A phenylalanine in a loop of the target, an ABC transporter ATP-binding protein from Actinomycetes, offers a flat, nonpolar ring to a binder. The same site includes a helix face of leucine, alanines and valine, along with several arginines. The starting design is a 76-residue minibinder. All structures and changes in binding described here are computed, and none has been checked by measurement.

Target sequence: MLELSAVRFSYGALRVVNDVDLSVAKGSIHGLIGPNGAGKTTCIDLVSGRRRPQGGVITYDGTDVTKKSVTWRRRAGISRSFQRISVFPQLTVADQIDLAARAVNEPDVDEIVATMGLGGTLRSRCSDISYGEQRRVDIALALLGGPPLVLLDEPAAGLSHDESIQLADHLAEIVAARHTTVLLVEHHLEVVFRICERLTVLEQGAVIADGVPDEVRRDPRVVEAYLGKDAA

Starting binder sequence: SLAEALKKMAEELKKDPEIREEYSEVIDDLLEMVDSGEFESLLKVRGDYYAFNVSGFILSFSYDPETDEVKLVAIR

The two are predicted to dock like this:
């Protein structure tokens, strides 16, 4: 579905992404993890088209998109959620979902409501539900219209441990039901080890590990560089 | 008019460095659609709330016809 081949990007003299190779299988949840400052968000920016790589190739569904615009990639089905929650606080959850669903001609709102665990919130105003529930609403909105590839940048940020696990389980359920491809940037390692099929680990802009969660979890380079420092 | 209010909103958004950096192409497409009269994807959803599909991005906003003002709530 998505391939980065030797992708490079620098802010002036600061190399942030250093010949990154990344392969995301169709219909999978792929985790992109690493310490703060490792280049994760910049990789998301490069895939969405917000940043143009200075080297390498980005391929989406067999098409070279390296020089395609943000709007071209969005029309081709690359969707990105925001880090912060963006809802109409005075609307009910039901109204918020209906607004977005009509805008993209979503045929099955009930599926998203059920799988994201939002049924009990529908009559509540968006301002009156928990932060974790608001986060699930935001992710549900990003999935409307069935985009083939969804980019999620730290969706569990600011959630408790239990809320993060709940979010992860709901996300895995809806992505499986819709066969959505997801590139998941997360700092919260329990989420990625729980739901991702493969992980790519960045350190200082370079890939240091790539594999299934059990292999990555036991990799001494990953444990030393990342899990021992940020396993909160 | 809504069209004039949308143009004013778009010009103000171009002045915001964060918005300009991430969404400049969406804002340019919005201006082109308004200038050409392309409002087929514009939905009035509830009260003064609207959704507008601009090149695959959903712009959600409120419009006050008395003040002729648009307030952008989200680009999604």
């Amino acid at each position: 579905m998505l391939e980065l081949s030797a992708v490079r990007f620098s802010y002036g003299a600061l190399r942030v992404v250093n010949d990154v190779d990344l392969s995301v299988a169709k219909g999978s949840i792929h985790g992109l993890i690493g310490p703060n400052g490792a280049g994760k968000t910049t990789c998301i920016d490069l895939v969405s088209g917000r940043r143009r790589p200075q080297g390498g190739v980005i391929t989406y569904d067999g098409t070279d998109v390296t020089k395609k615009s943000v709007t071209w990639r969005r029309r081709a089905g690359i969707s990105r959620s925001f880090q912060r929650i963006s809802v109409f606080p005075q609307l009910t959850v039901a109204d918020q979902i209906d607004l977005a669903a009509r805008a993209v001609n979503e045929p099955d709102v009930d599926e998203i409501v059920a799988t994201m665990g939002l049924g009990g919130t529908l009559r509540s105003r968006c301002s009156d539900i928990s932060y974790g529930e608001q986060r699930r609403v935001d992710i549900a909105l990003a999935l409307l219209g069935g985009p083939p590839l969804v980019l999620l940048d730290e969706p569990a940020a600011g959630l408790s441990h239990d809320e993060s696990i709940q979010l992860a389980d709901h996300l895995a359920e809806i992505v499986a039901a819709r066969h959505t491809t997801v590139l998941l940037v997360e700092h919260h390692l329990e989420v990625v080890f729980r739901i991702c099929e493969r992980l790519t680990v960045l350190e200082q802009g370079a890939v240091i590990a790539d594999g299934v969660p059990d292999e990555v979890r036991r990799d001494p380079r990953v444990v030393e560089a990342y899990l021992g420092k940020d396993a909160a | 008019s809504l069209a004039e209010a949308l143009k004013k909103m778009a010009e103000e958004l171009k002045k915001d460095p964060e918005i300009r950096e991430e969404y400049s192409e969406v804002i340019d497409d919005l201006l082109e659609m308004v200038d050409s009269g392309e409002f087929e994807s514009l939905l009035k959803v509830r009260g003064d709330y609207y959704a507008f599909n601009v090149s695959g991005f959903i712009l959600s906003f409120s419009y006050d016809p008395e003040t002729d003002e648009v307030k952008l709530v989200a680009i999604r």

Mutations are always in the binder, and each mutant is made from, and compared with, the best design so far.

If we introduce A51K and I58S, should we expect the binder to improve?

Result: No, expect a decline. Binder A51, in strand 2, rests against target L99, and I58, in strand 3, against target A103 and V104. The mutant cannot be placed reliably on the target. A charged lysine and a small, polar serine are probably poor partners for this nonpolar helix face.

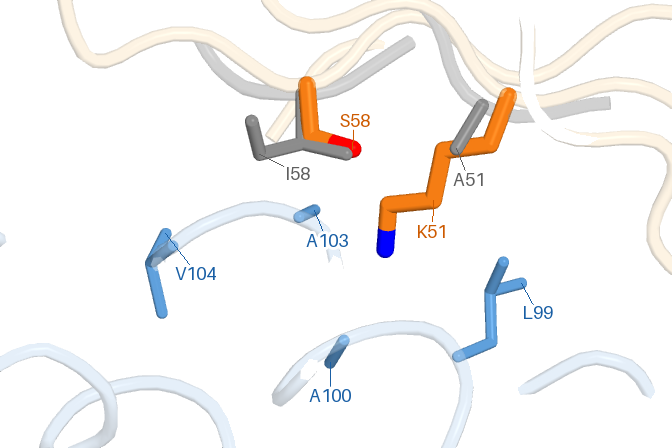
A51K and I58S near target L99, A100, A103 and V104, with old side chains gray, new ones orange and target residues blue. Here and below, any dashes link polar atoms that lie close in one sampled model; the text goes by what most predictions agree on, which may be fewer bonds.

If we make E25R and V26A, do we lose affinity?

Result: Yes, predicted affinity falls. In the binder's second helix, E25 lies against target S69 and hydrogen-bonds to the backbone of target V70 and T71, while V26 only grazes T71. No dependable binding arrangement emerges for the mutant. Arginine cannot accept hydrogen bonds as glutamate does, which may explain the loss.

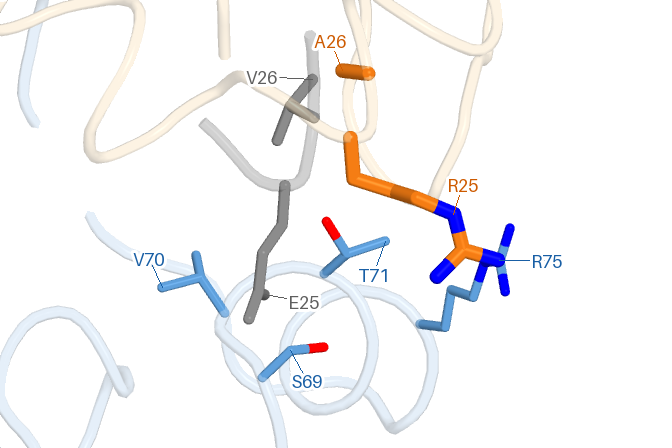
E25R and V26A beside target S69, V70, T71 and R75.

After E21A, Y49R and S60E, does binding go down?

Result: Yes, it is predicted to go down. Binder E21 forms a salt bridge with target R51. Binder Y49 and S60 both touch the loop phenylalanine, F88, and Y49 also hydrogen-bonds to target Q90. The mutant's position is uncertain, but removing an ion pair and putting charges beside an aromatic ring could each contribute.

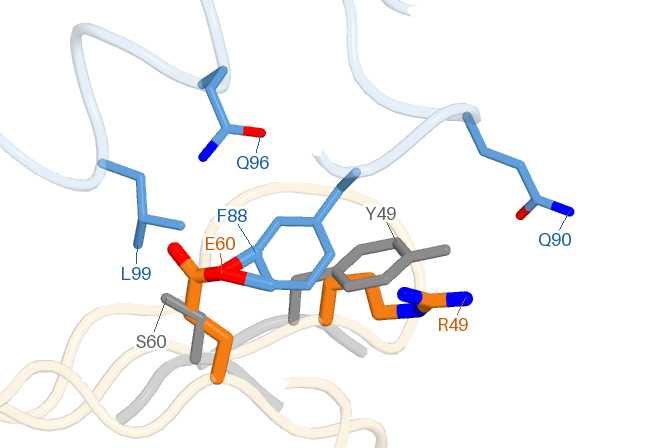
S60E and Y49R with target F88, Q90, Q96 and L99.

Do F39D and L43V strengthen binding to the target?

Result: Yes, the prediction is stronger binding, and this mutant becomes the best design so far. Binder loop position 39 has no lasting target contact as either residue. In strand 1, V43 keeps leucine's packing against target R102 and A103. The backbone of binder K44 gains a hydrogen bond to R102, and binder V73 now meets target V87. The shorter valine may let the strand settle closer, though neither mutation is tested alone.

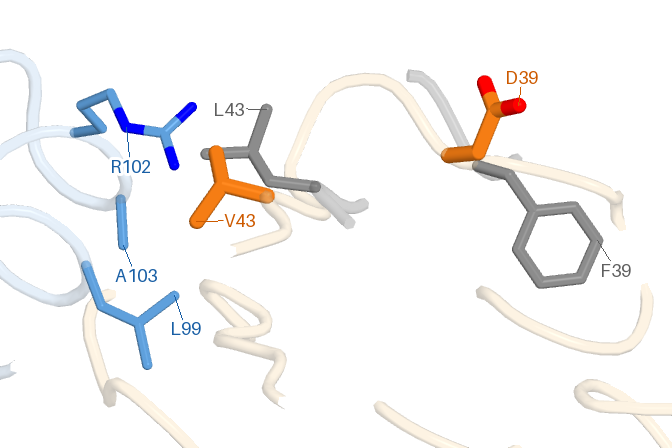
L43V and F39D, shown with target L99, R102 and A103.

Do N53D and R76M weaken or strengthen binding?

Result: They weaken it greatly in the prediction, so we keep the F39D/L43V design. Binder N53 hydrogen-bonds to the backbone of target A103, a bond that aspartate could not donate. The binder's terminal R76 forms a salt bridge with target D138, hydrogen-bonds to the backbone of S86 and leans on L141. Methionine could supply only the nonpolar part. These are plausible costs, although the mutant gives no trustworthy complex to inspect.

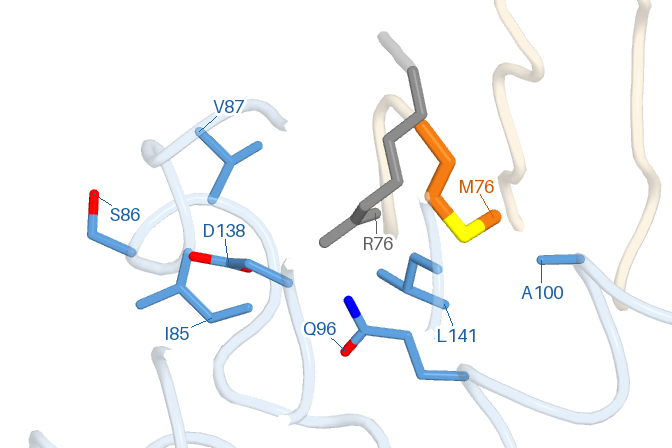
R76M among target I85, S86, V87, Q96, A100, D138 and L141.

Should we expect D16E, E25K and Y50N to improve the binder?

Result: No, expect a steep decline. Binder D16, in a loop, pairs with target R84, and Y50 only skims target F88 and L99. The mutant finds no reliable placement. E16 preserves the negative charge, but lysine at 25, like arginine, cannot accept hydrogen bonds from the backbone of target V70 and T71. That is one possible cause among the three changes.

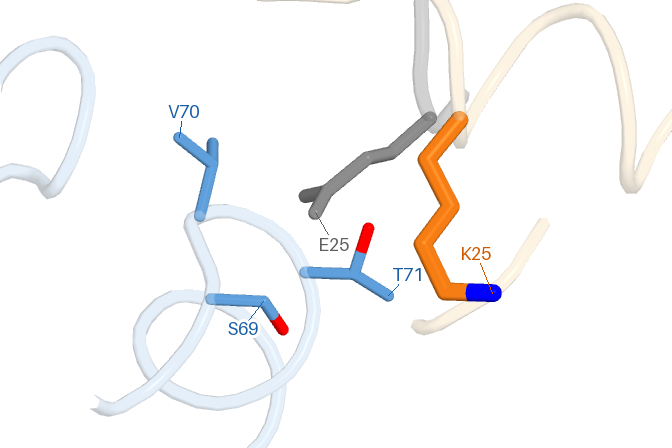
E25K next to target S69, V70 and T71.

With D16A, V73P and R76Y, do we lose affinity?

Result: Yes, computed affinity falls sharply. The mutations remove the charges that pair binder D16 with target R84 and binder R76 with target D138. Binder V73, in strand 4, lies along target S86, V87 and F88, and proline there may distort the strand, since it lacks a backbone NH. How the mutant would sit is unresolved.

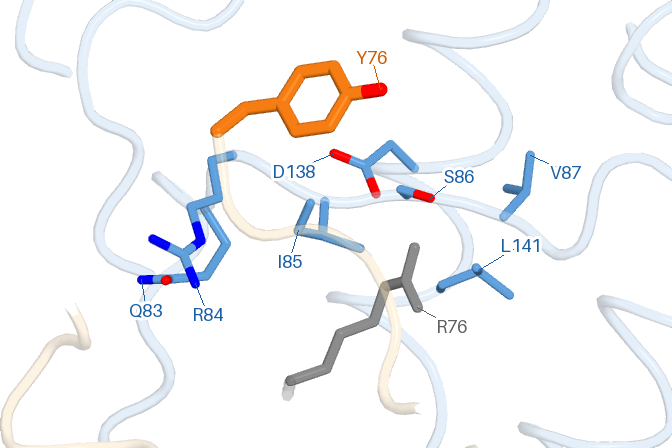
R76Y, laid onto the earlier design's pose, with target Q83, R84, I85, S86, V87, D138 and L141.

Does binding go down after K44L and F61Y?

Result: Yes, the modelled binding drops. The backbone hydrogen bond from binder position 44 to target R102 gives way to a glancing contact, and binder V43 loses target A103, although I58 picks up target A100. Position 61 just brushes target F88 with either ring. Leucine has the same backbone groups as lysine, so the lost bond suggests a small shift of the strand.

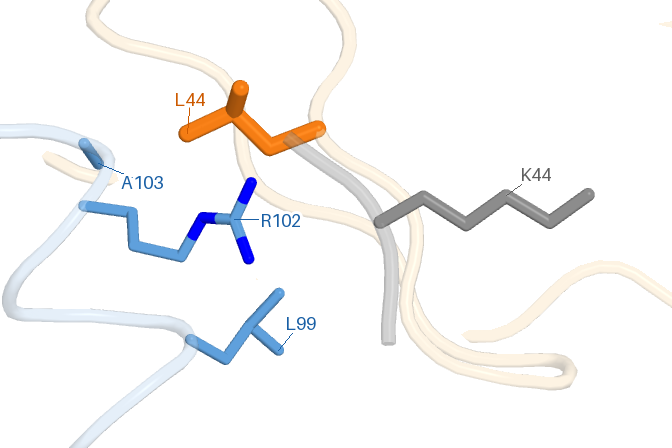
K44L alongside target L99, R102 and A103.

Do E22Q, R46A and Y49N strengthen binding?

Result: No, binding is expected to become much weaker. Binder Q22 still lies against target R50, but loses glutamate's salt bridge to it and the contact with target F82. A46 gives up arginine's salt bridge to target D95. N49 hardly reaches target F88 and L91, which tyrosine covered. Losing two ion pairs and an aromatic contact together probably accounts for the size of the fall.

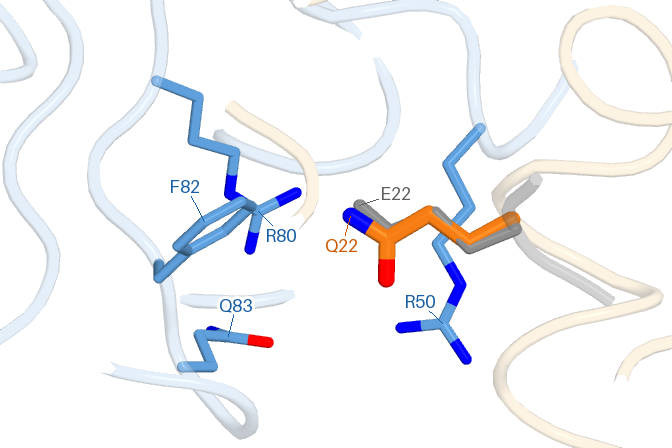
E22Q with target R50, R80, F82 and Q83.

Do V45G, S62T and V70A weaken or strengthen binding?

Result: They are predicted to strengthen it, and all three are carried forward. Glycine at binder position 45 gives up valine's packing on target D95 and L99, while T62 and the binder's own A70 have no persistent target contact. Elsewhere, binder S55 gains packing on target R75 and I58 on target A100, as V73 leaves target V87. Removing bulk may let the sheet reseat, but the contacts do not clearly explain the gain.

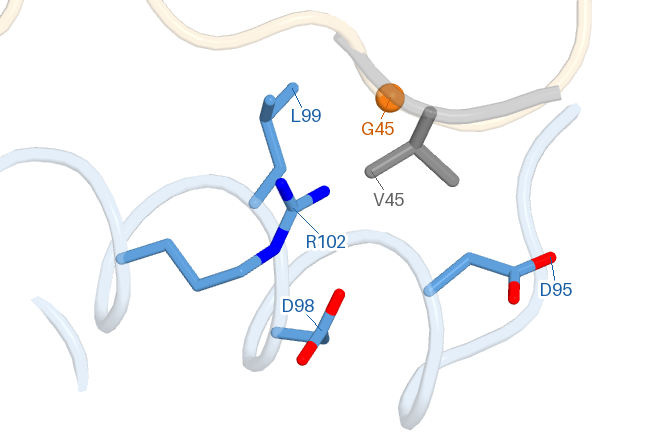
V45G near target D95, D98, L99 and R102.

If we introduce V43Y and R76A, should we expect an improvement?

Result: No, expect a decline. Binder V43 now contacts target L99, R102 and A103, and the larger tyrosine keeps only the last two. A76 makes just faint contact with target R74 and L141, and the hydrogen bonds to R74 and S86 disappear. Position 43 seems suited to a compact side chain, and position 76 to a long one that donates hydrogen bonds.

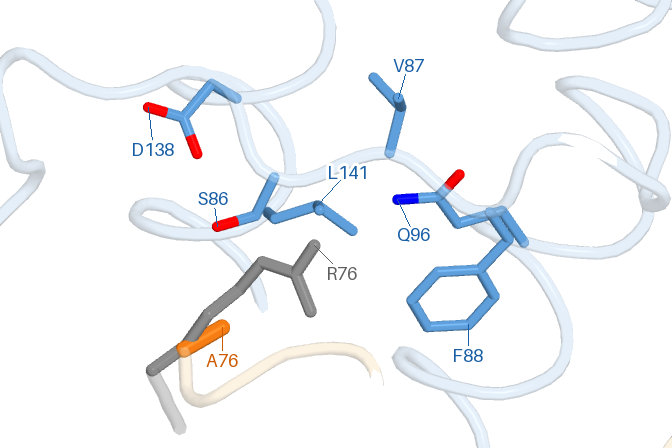
R76A with target S86, V87, F88, Q96, D138 and L141.

If we make E25L and I58L, is affinity lost?

Result: Yes, predicted affinity falls. Binder L25 cannot make glutamate's hydrogen bonds and only grazes target S69 and T71. L58 keeps target A100 but loses A103 and V104, and binder S55 slips off target R75. Leucine and isoleucine differ only in branching, so shape, as well as nonpolar character, may matter at 58.

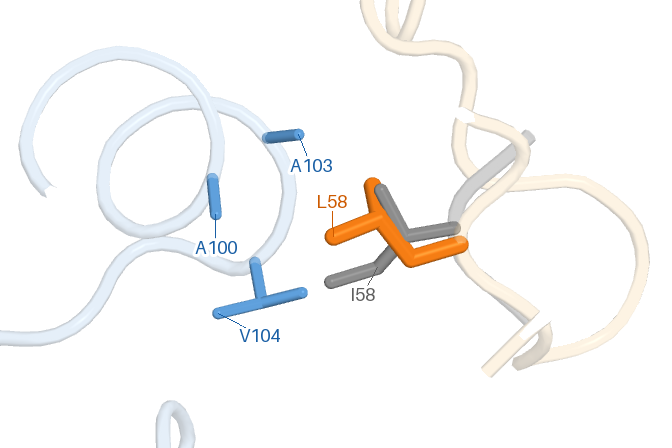
I58L facing target A100, A103 and V104.

After E22L and A51L, does binding go down?

Result: Yes, it is predicted to go down a long way. Binder L22 touches target R50 and V70 but has no salt bridge. L51 reaches beyond target L99 to F88, A100 and A103, and the whole binder shifts. Binder E18 now pairs with target R50, and K44 packs on R102 and A103. However, binder E21 loses target R51, E25 its bond to target V70, and V43 its contact with L99. The extra bulk at 51 may gain local contacts by displacing others.

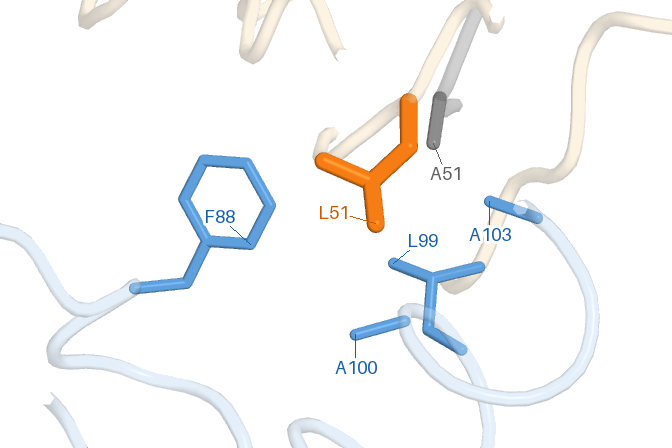
A51L among target F88, L99, A100 and A103.

Do E25H and Y50F strengthen binding?

Result: No, modelled binding gets weaker. Binder H25 loses the hydrogen bonds to target V70 and T71 and merely brushes T71, while binder S55 loses its packing on target R75. Position 50 stays at the fringe of target L99 with either ring. Histidine can accept a hydrogen bond, but its shorter, stiffer side chain may not put the acceptor in the right place.

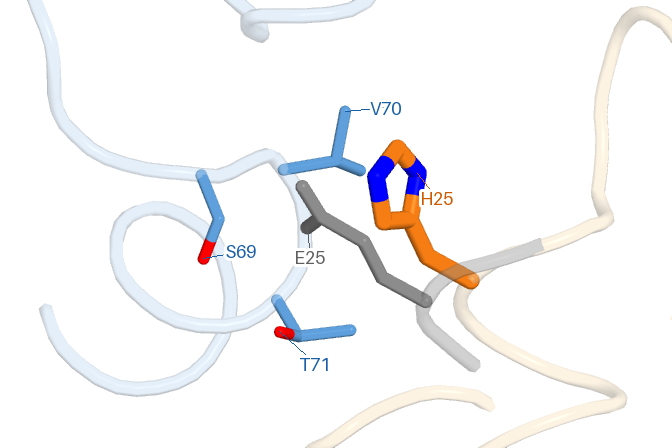
E25H beside target S69, V70 and T71.

Do E21R and F57S weaken or strengthen binding?

Result: They weaken predicted binding severely. Binder R21 replaces the salt bridge to target R51 with a like charge and makes no stable contact. In strand 3, F57 spreads across target V70, T71 and R74, whereas serine offers only a hydrogen bond to R74. Binder E25 also loses its bond to target V70, and G56 its bond to R74, suggesting that the ring helps hold its neighbors in place.

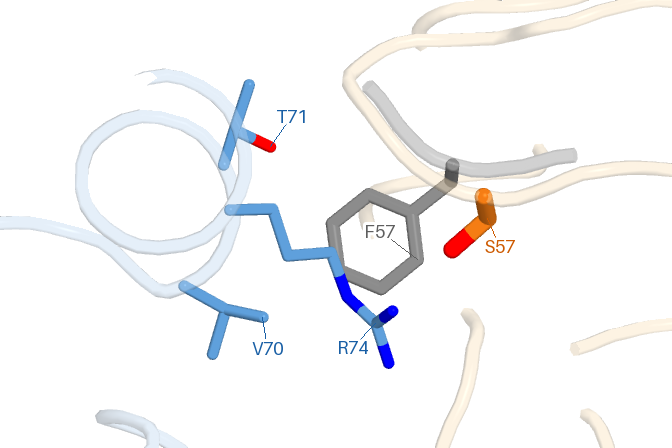
F57S with target V70, T71 and R74.

If we introduce E25Q and S60V, should we expect the binder to improve?

Result: Yes, improvement is expected, and both mutations are kept. Binder Q25 still lies against target S69 and bonds to the backbone of target V70, though no longer to T71. Unlike arginine, lysine, leucine or histidine, glutamine retains glutamate's reach and an accepting oxygen. V60 trades serine's contact with target F88 for a light touch on L99. Binder Y49 also leaves F88, and R76 gains a hydrogen bond to target Q96. The credit cannot be divided between the two mutations.

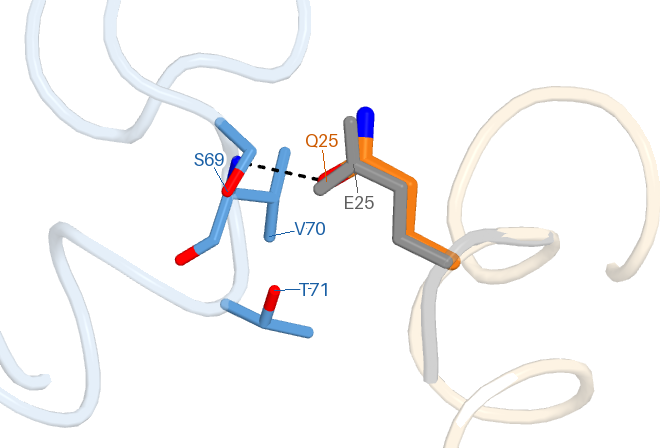
E25Q next to target S69, V70 and T71.

This mutant is the best design overall. It carries E25Q, F39D, L43V, V45G, S60V, S62T and V70A, has a confidently modelled interface, and is predicted to bind far better than the starting design.

Final binder sequence: SLAEALKKMAEELKKDPEIREEYSQVIDDLLEMVDSGEDESLVKGRGDYYAFNVSGFILVFTYDPETDEAKLVAIR

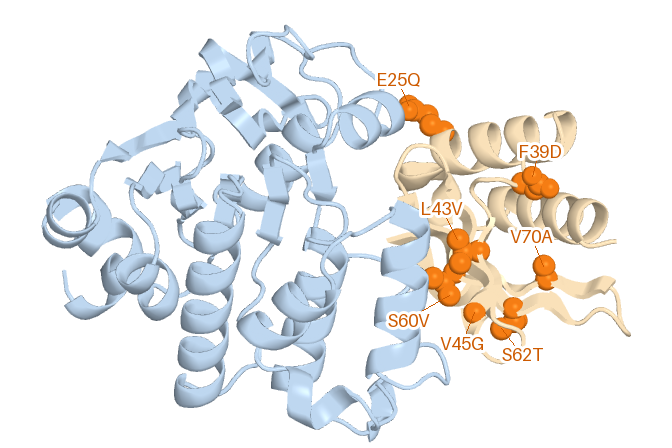
The whole final complex, with the target pale blue, the binder pale orange and side chains that differ from the start as orange spheres.

What does this target want from a binder? Because the mutations came in groups, preferences at single positions are inferences. Against the target helix bearing L99, A100, A103 and V104, the predictions favor compact nonpolar side chains: binder V43, A51 and I58, with N53 and the backbone of K44 adding hydrogen bonds. They favor aromatic rings at binder 57, over target V70, T71 and R74, and at 49, which ends up against target P89, Q90 and L91. Close packing on target F88 appears dispensable.

The predictions also favor complementary charges: binder E18, E21 and E22 facing target R50, R51 and R84, binder D29 facing R75, and binder R46 facing D95. Binder 25 does best with glutamine or glutamate reaching the backbone of target V70, and 76 with arginine. They argue against positive charge at 21 or 25, added bulk at 43 or 51, replacing isoleucine at 58, and trading the rings at 49 and 57 for small polar side chains.